The target is a winged helix-turn-helix domain-containing protein from Burkholderiaceae.

Target sequence: MHRPNDDLPTVARRLTAGKKLLDGVAAAEVAKQMGMAKTTVERYRKLLEQGGLEALRNMSVGGRHSALALADLDWLAEALRASPRDYGFDADGWSNARMRELISRQFGISYSRVYVWQLATRLGVSYRLGRNAH

Starting binder: MTEREADEIFIEAKRAELRRMRRLIESKGFPPSLRREAERRWRRMLRDLENFVAQIEEEDREEEQRQ

The predicted pose of the binder on its target:
């Protein structure tokens, strides 16, 4: 049996956000401080209320079945049209891997490589994705 | 089934889809007025798929090198 969540950096970010919420930081401020969508932090707060940090640690992050809201999709499409450097990547071009990392950081979701490619195609930004060049 | 095996099944299905689209575009029954645009779309879809495959192969090579 593997661990419940194979994406350790995403879990670490979730737990950090959860601890800020437990310390009384407002969800909107946590979202700002962590660079997360407000809807993501609100989802974390509900889980904390249901089962504490352990519920948040064991949370099933969305795979290929989780849908982003329309506003989140618009945000993502605009991000892909801008430079990865504007989003903290040390690179001039986007890639499948960088898009996955951006989605994980912003929305707390670990999509598959196939799903991210399909999503980029649907959003009209697949032309922005290339190899991991520096 | 491994994640790599699932990726390969998906990629092959998309390649088959593109081959079918190509045959339709080349068929005698395909509307001539639409052929140029359909060919441009087909080429774009093929390029996007091959670019995705190249990214997957690069990522897998980088992971193998770290091990």
């Amino acid at each position: 049996m593997h661990r419940p969540n194979d994406d350790l950096p995403t879990v670490a970010r979730r737990l950090t956000a959860g601890k800020k919420l437990l310390d009384g930081v407002a969800a909107a401020e946590v979202a700002k401080q962590m660079g997360m969508a407000k809807t993501t932090v609100e989802r974390y707060r509900k889980l904390l209320e249901q089962g504490g940090l352990e519920a948040l640690r064991n949370m099933s992050v969305g795979g290929r079945h989780s849908a982003l809201a329309l506003a989140d999709l618009d945000w993502l499409a605009e991000a892909l049209r801008a430079s990865p450097r504007d989003y903290g990547f040390d690179a001039d071009g986007w890639s499948n891997a960088r898009m996955r990392e951006l989605i994980s950081r912003q929305f707390g979701i670990s999509y598959s490589r196939v799903y991210v490619w399909q999503l980029a195609t649907r959003l009209g930004v697949s032309y922005r994705l290339g190899r991991n060049a520096h | 089934m491994t994640e790599r095996e699932a990726d390969e099944i998906f990629i092959e299905a998309k390649r088959a889809e593109l081959r079918r689209m190509r045959r339709l575009i080349e068929s005698k029954g395909f509307p001539p007025s639409l052929r140029r645009e359909a060919e441009r779309r087909w080429r774009r879809m093929l390029r996007d798929l091959e670019n995705f495959v190249a990214q997957i192969e690069e990522e897998d090579r980088e992971e193998e090198q770290r091990q």

All structures and mutation effects here come from comparing computed models, and none is measured.

## Step 1: A54G

Ala54, on the binder's second helix, only grazes target Arg131. A54G is predicted to be roughly affinity-neutral and is not kept. Glycine stays just as marginal, suggesting that the methyl group adds little, although binder Asp48 loses its hydrogen bond to target Ser126.

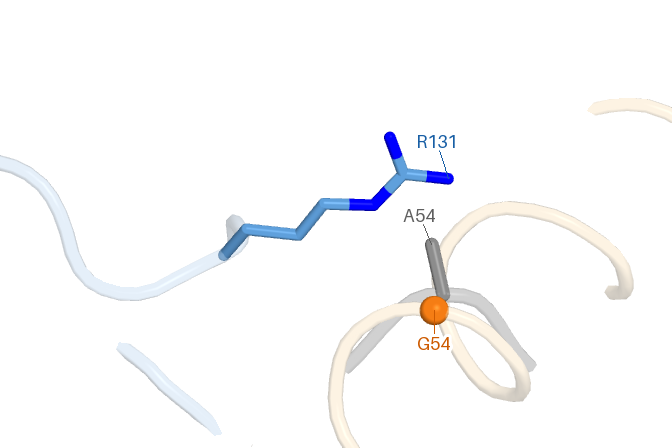
A54G beside target Arg131, with the old side chain gray, the new one orange and target residues blue. The close-ups each come from a single predicted structure, whose polar contacts are dashed; a bond that most other predictions lack is treated as absent in the text.

## Step 2: I56L

Ile56, on binder helix 2, rests against target Arg113. When I56L is introduced, the modelled complex is far weaker. The binder can no longer be placed reliably. Since leucine is equally large and hydrophobic, isoleucine's particular shape probably matters.

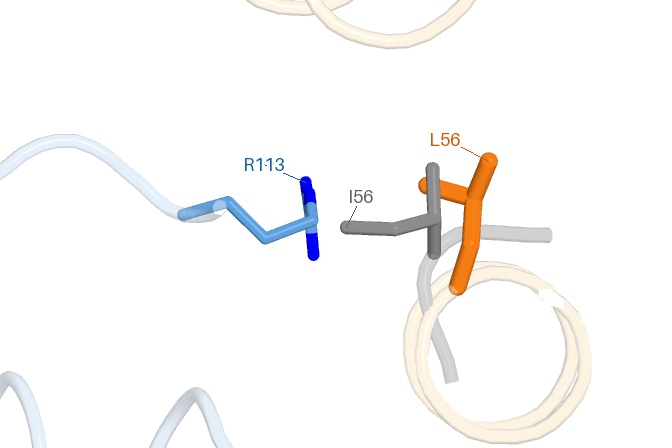
I56L beside target Arg113.

## Step 3: R4F

Arg4, on binder helix 1, holds a positive charge near the likewise positive target Arg113. When R4F is introduced into the best design so far, predicted binding declines. Phenylalanine hardly reaches Arg113, and binder Asn51 loses its hydrogen bond to the backbone of target Leu129. Removing the repulsion is apparently not enough.

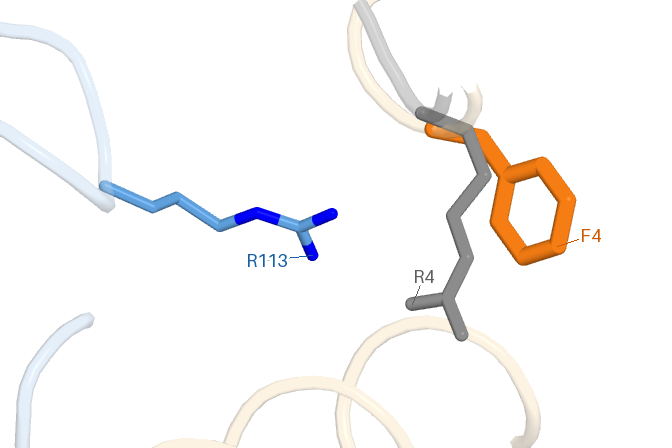
R4F beside target Arg113.

## Step 4: L49S+A54I+E58D

On binder helix 2, Leu49 lies against target Trp117, Ala54 grazes target Arg131, and Glu58 contacts target Arg131 and Asn132, hydrogen bonding to the latter's backbone. Together the mutations are predicted to make a far inferior binder.

Ile54 packs against Arg131, and Asp58 forms a salt bridge with it while keeping the backbone bond. However, Ser49 scarcely meets Trp117, and binder Asn51 loses its bond to target Leu129. Losing hydrophobic cover on Trp117 is a plausible cause, though it is not isolated.

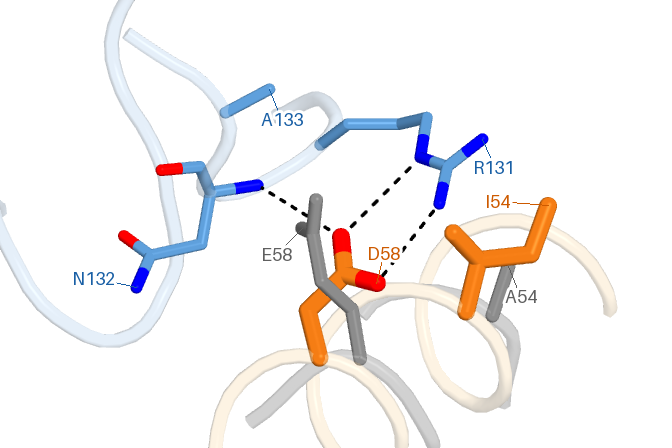
E58D and A54I with target Arg131, Asn132 and Ala133.

## Step 5: R4Q+P32G+L49F

Binder Arg4 sits near target Arg113, binder Pro32 on helix 2 has no stable contact, and binder Leu49 meets target Trp117. For this variant, we'd expect stronger binding, and it becomes the best design so far.

Phe49 packs against Trp117, which also gains packing and a hydrogen bond from binder Asp48. Gln4 skims Arg113, Gly32 makes no lasting contact, and binder Phe10 leaves target Gln118. Aromatic packing and reduced repulsion may both help, but their shares cannot be separated here.

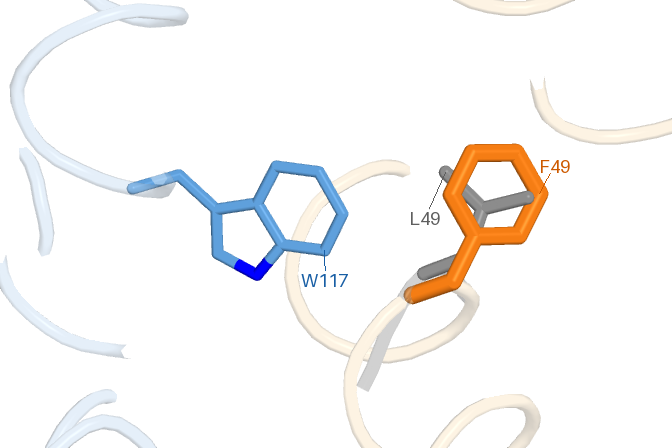
L49F at target Trp117, with the old binder laid onto the new pose.

## Step 6: Q4M+E58A+E62Y

Binder Gln4 skims target Arg113, binder Glu58 engages target Arg131 and Asn132, and Glu62, farther along binder helix 2, brushes Asn132. Introducing these mutations lowers predicted affinity.

The pose shifts, Met4 has no stable partner, and Ala58 only grazes target Arg131 and Ala133. Tyr62 packs against target Ala133 and His134, and binder Gln55 bonds to the backbone of target Leu129. These gains may fail to replace what Glu58 supplies.

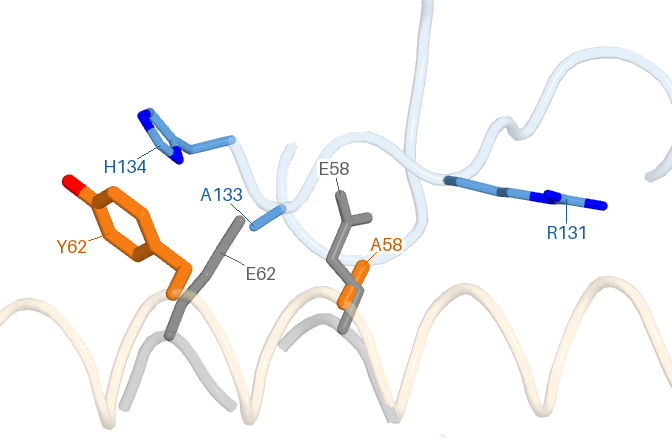
E58A and E62Y with target Arg131, Ala133 and His134, the old binder overlaid on the new pose.

## Step 7: E59A

Glu59, on binder helix 2, forms salt bridges with target Arg100 and Arg113. E59A is computed to be affinity-enhancing and is carried forward.

Ala59 has little contact with Arg113, but Glu3 on binder helix 1 now bridges both arginines and packs against Arg113. Binder Glu58 loses its packing on target Asn132. The small alanine seems to let a better-placed acid take over the site.

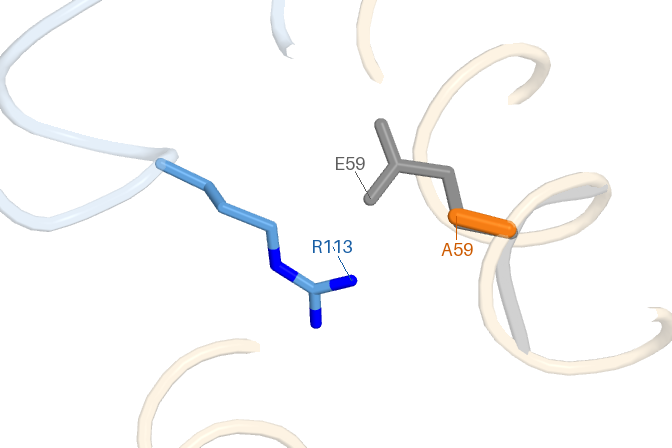
E59A near target Arg113, with the old binder laid onto the new pose.

## Step 8: R66F

Arg66, near the end of binder helix 2, has no lasting target contact. When R66F is introduced, the predicted complex is weaker. Phenylalanine finds no steady partner either, so the contacts do not explain the loss.

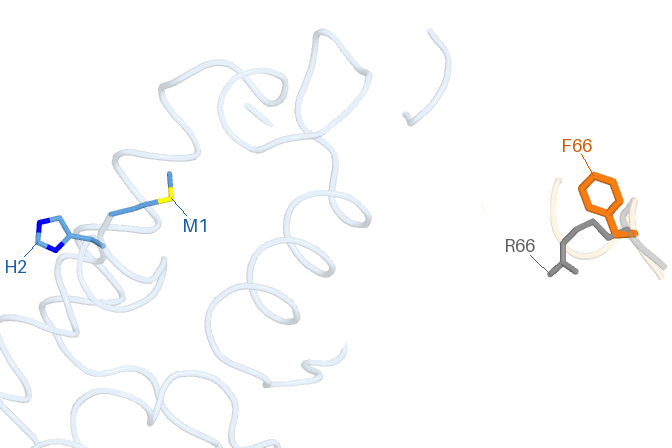
R66F with target Met1 and His2.

## Step 9: I56A

Binder Ile56 leans on target Arg113. When I56A is introduced into the best design so far, modelled binding declines sharply. No dependable pose emerges. Alanine is probably too short to support the arginine, which, alongside the leucine result, suggests a precise fit.

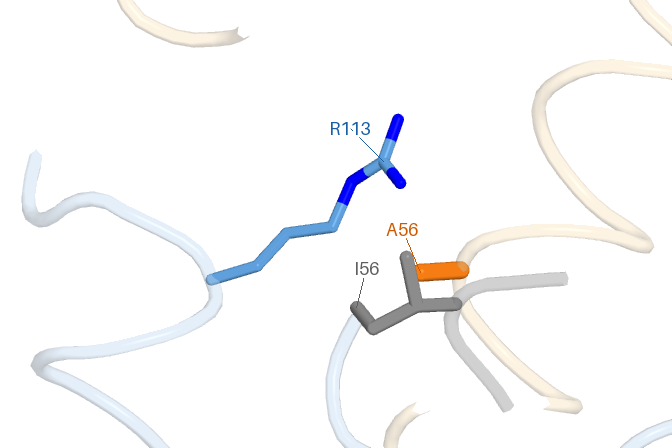
I56A beside target Arg113.

## Step 10: Q55M

Gln55, on binder helix 2, hydrogen bonds to the backbone of target Asn96 and lies along the target loop at Leu129, Gly130 and Arg131. Q55M is predicted to make the binder far inferior. Methionine only packs against Asn96, and binder Asn51 loses its bond to Leu129. The exposed backbone here likely needs a polar partner such as glutamine's amide.

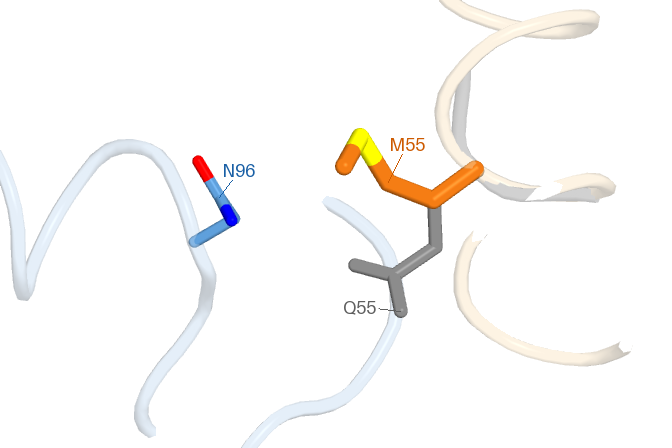
Q55M at target Asn96, with the old binder laid onto the new pose.

## Step 11: D7S

Asp7, on binder helix 1, forms a salt bridge with target Arg113. For the D7S variant, we'd expect much weaker binding. The model finds no convincing arrangement, presumably because a neutral hydroxyl cannot replace the carboxylate's charge.

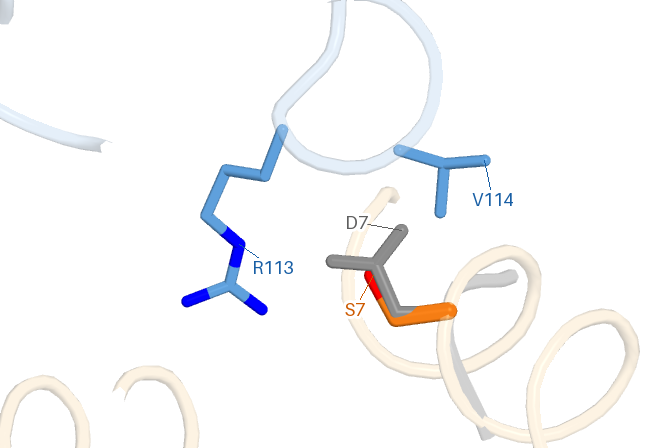
D7S with target Arg113 and Val114, the variant laid onto the earlier pose.

## Step 12: A6R+A13L+I56A

Ala6 and Ala13 on binder helix 1 have no stable contacts, while binder Ile56 supports target Arg113. Introducing these mutations greatly lowers predicted affinity. The binder's placement becomes uncertain. I56A does this alone, so the other two offer no evident rescue, and their own effects remain unknown.

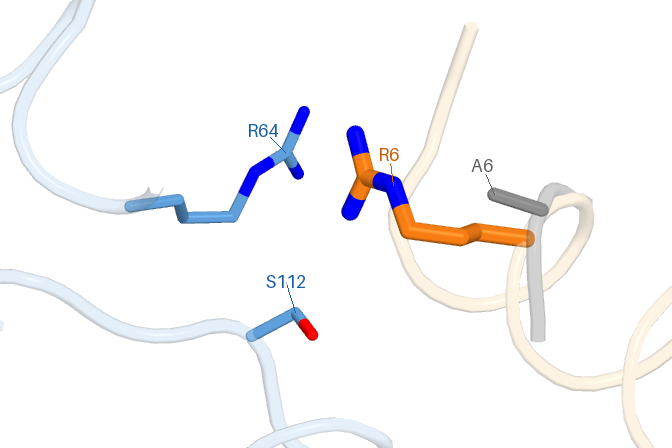
A6R with target Arg64 and Ser112, the variant laid onto the earlier pose.

## Step 13: F49W

Binder Phe49 sits against target Trp117. F49W is predicted to be strongly affinity-reducing. Trp49 makes only glancing contact with Trp117, and the pose shifts. Binder Ile9 meets target Ala12 and Leu15, binder Phe10 also meets Leu15, and binder Glu58 leaves target Arg131. The larger ring probably does not fit the original arrangement.

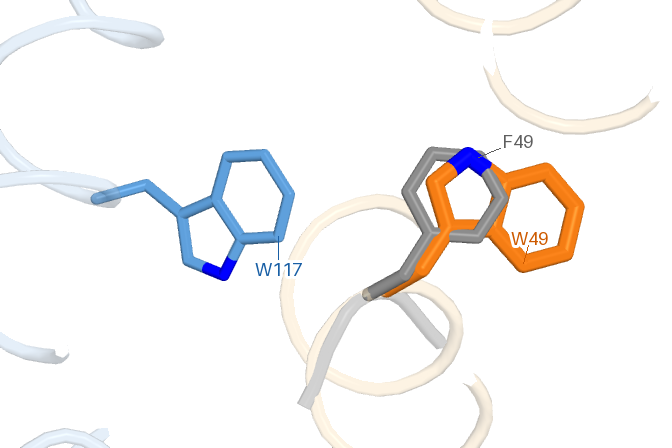
F49W at target Trp117, with the old binder laid onto the new pose.

## Step 14: D7T+Q55K+E63G

Binder Asp7 pairs with target Arg113, binder Gln55 engages target Asn96 and Leu129 through Arg131, and Glu63 on binder helix 2 lacks a steady contact. With these mutations, the computed complex is far weaker. No reliable pose remains. Removing an acid and adding lysine near target arginines could both hurt, and glycine may loosen the helix.

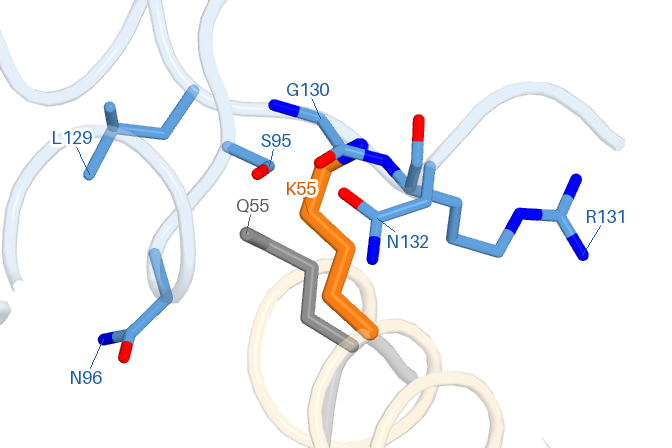
Q55K with target Ser95, Asn96 and Leu129 through Asn132, the variant laid onto the earlier pose.

## Step 15: E3K+F52N+E63R

Binder Glu3 bridges target Arg100 and Arg113, Phe52 on binder helix 2 covers target Arg113, Val114 and Trp117, and binder Glu63 has no regular partner. When these mutations are introduced, predicted binding falls steeply. The pose is unresolved. Charge reversal beside the arginines and loss of a central aromatic ring are both plausible causes.

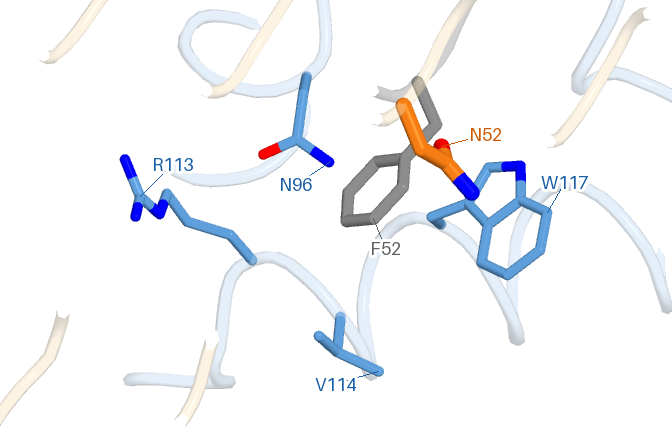
F52N with target Asn96, Arg113, Val114 and Trp117, the variant laid onto the earlier pose.

## Step 16: D7I

Binder Asp7 offers its negative charge to target Arg113. D7I is expected to make the binder far inferior to the best design so far. No trustworthy pose is found. Serine and isoleucine fare alike despite their different chemistry, which points to the missing charge.

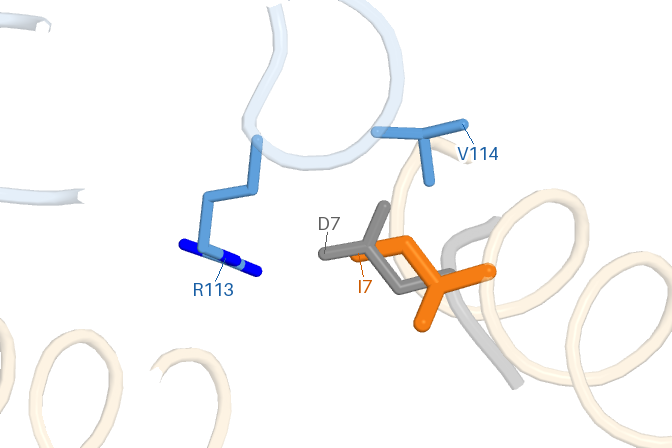
D7I with target Arg113 and Val114.

## Step 17: F49L

F49L restores the starting residue where binder Phe49 meets target Trp117. For this variant, we'd expect far weaker binding.

Leucine hardly touches Trp117, and the pose shifts. Binder Asp48 trades its hydrogen bonds to target Trp117, Thr121 and Ser126 for a bond from its own backbone to Trp117, while binder Gln55 gains bonds to target Asn96 and Ser126. This reversal isolates the value of Phe49 in the current design, where its ring likely keeps Asp48 aligned with its partners.

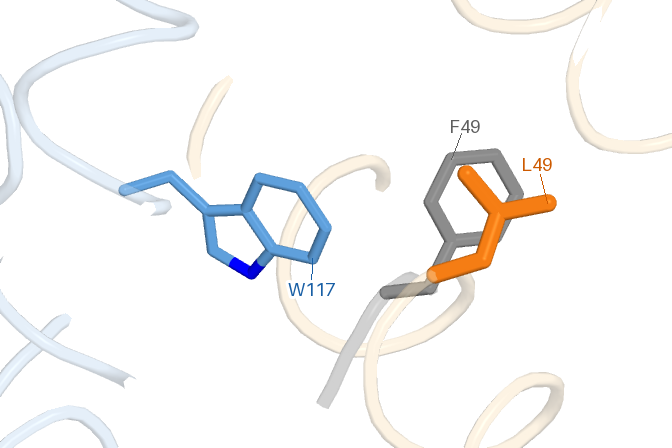
F49L at target Trp117.

## Step 18: E3Q

Binder Glu3 pairs with target Arg100 and Arg113. Introducing E3Q sharply lowers modelled affinity. Gln3 merely brushes target Ser112, while binder Phe10 picks up target Leu15, and binder Ala13 and Lys14 meet target Leu53. Glutamine is about the size of glutamate, so charge appears to be what counts.

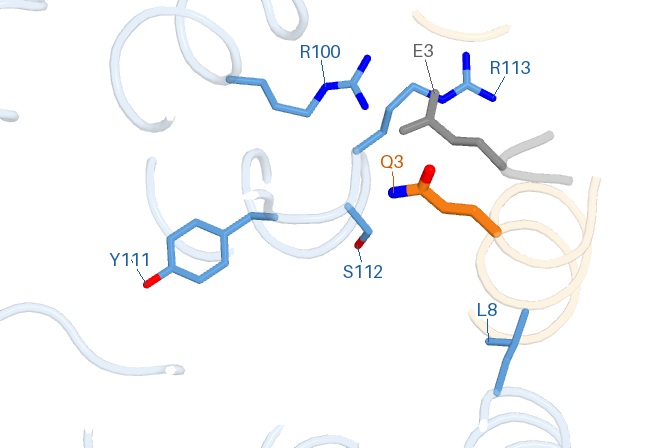
E3Q with target Arg100, Ser112 and Arg113, the old binder overlaid on the new pose.

## Step 19: E58R

Binder Glu58 rests on target Arg131 and hydrogen bonds to the backbone of target Asn132. E58R is computed to be strongly affinity-reducing. Arg58 holds no stable contact, plausibly because Arg131 repels it. Binder Gln55 gains a bond to the backbone of target Leu129 but leaves target Gly130.

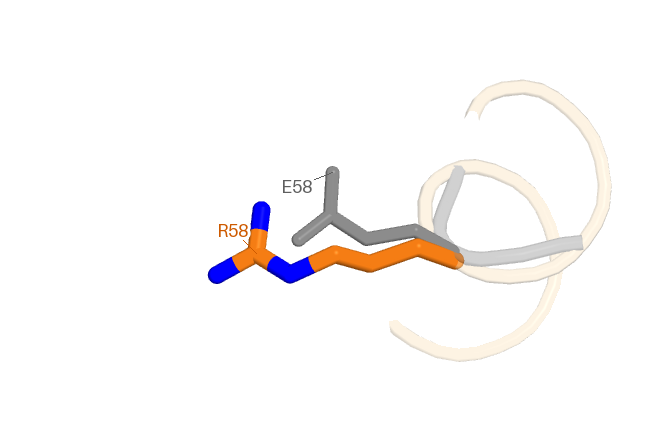
E58R, with the old binder laid onto the new pose and no target residue close enough to draw.

## What the predictions favor

The best design is the one from step 7, carrying R4Q+P32G+L49F+E59A. It is predicted to bind far better than the start, with a confidently modelled interface.

Final binder: MTEQEADEIFIEAKRAELRRMRRLIESKGFPGSLRREAERRWRRMLRDFENFVAQIEEADREEEQRQ

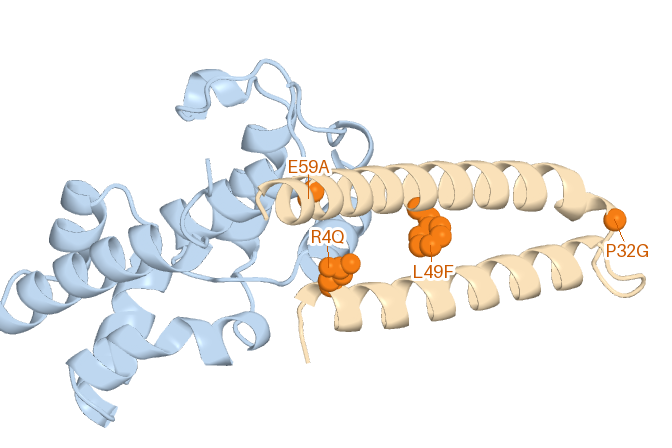
The final complex, with the target pale blue, the binder pale orange and side chains that differ from the start as orange spheres.

The predictions favor acids around target Arg113: binder Glu3, which also reaches target Arg100, and binder Asp7. Binder Asp60 forms a further salt bridge but is untested. Placement seems to matter more than total charge, since alanine is preferred to glutamate at binder position 59. Position 56 calls for isoleucine against the same Arg113.

At target Trp117, the models prefer phenylalanine at binder position 49 to either leucine or tryptophan. Binder Phe10, Lys14, Asp48 and Phe52 complete this patch, though none is tested alone. Toward the target loop from Leu129 to Asn132, they favor polar side chains that bond to target backbone: Gln55 and Glu58, accompanied by the untested Asn51.

The predictions argue against neutralizing binder positions 3 or 7, reshaping 49 or 56, replacing the amide at 55 with a hydrophobic group, or putting a positive charge at 58. New peripheral contacts do not make up for such losses in any variant tried.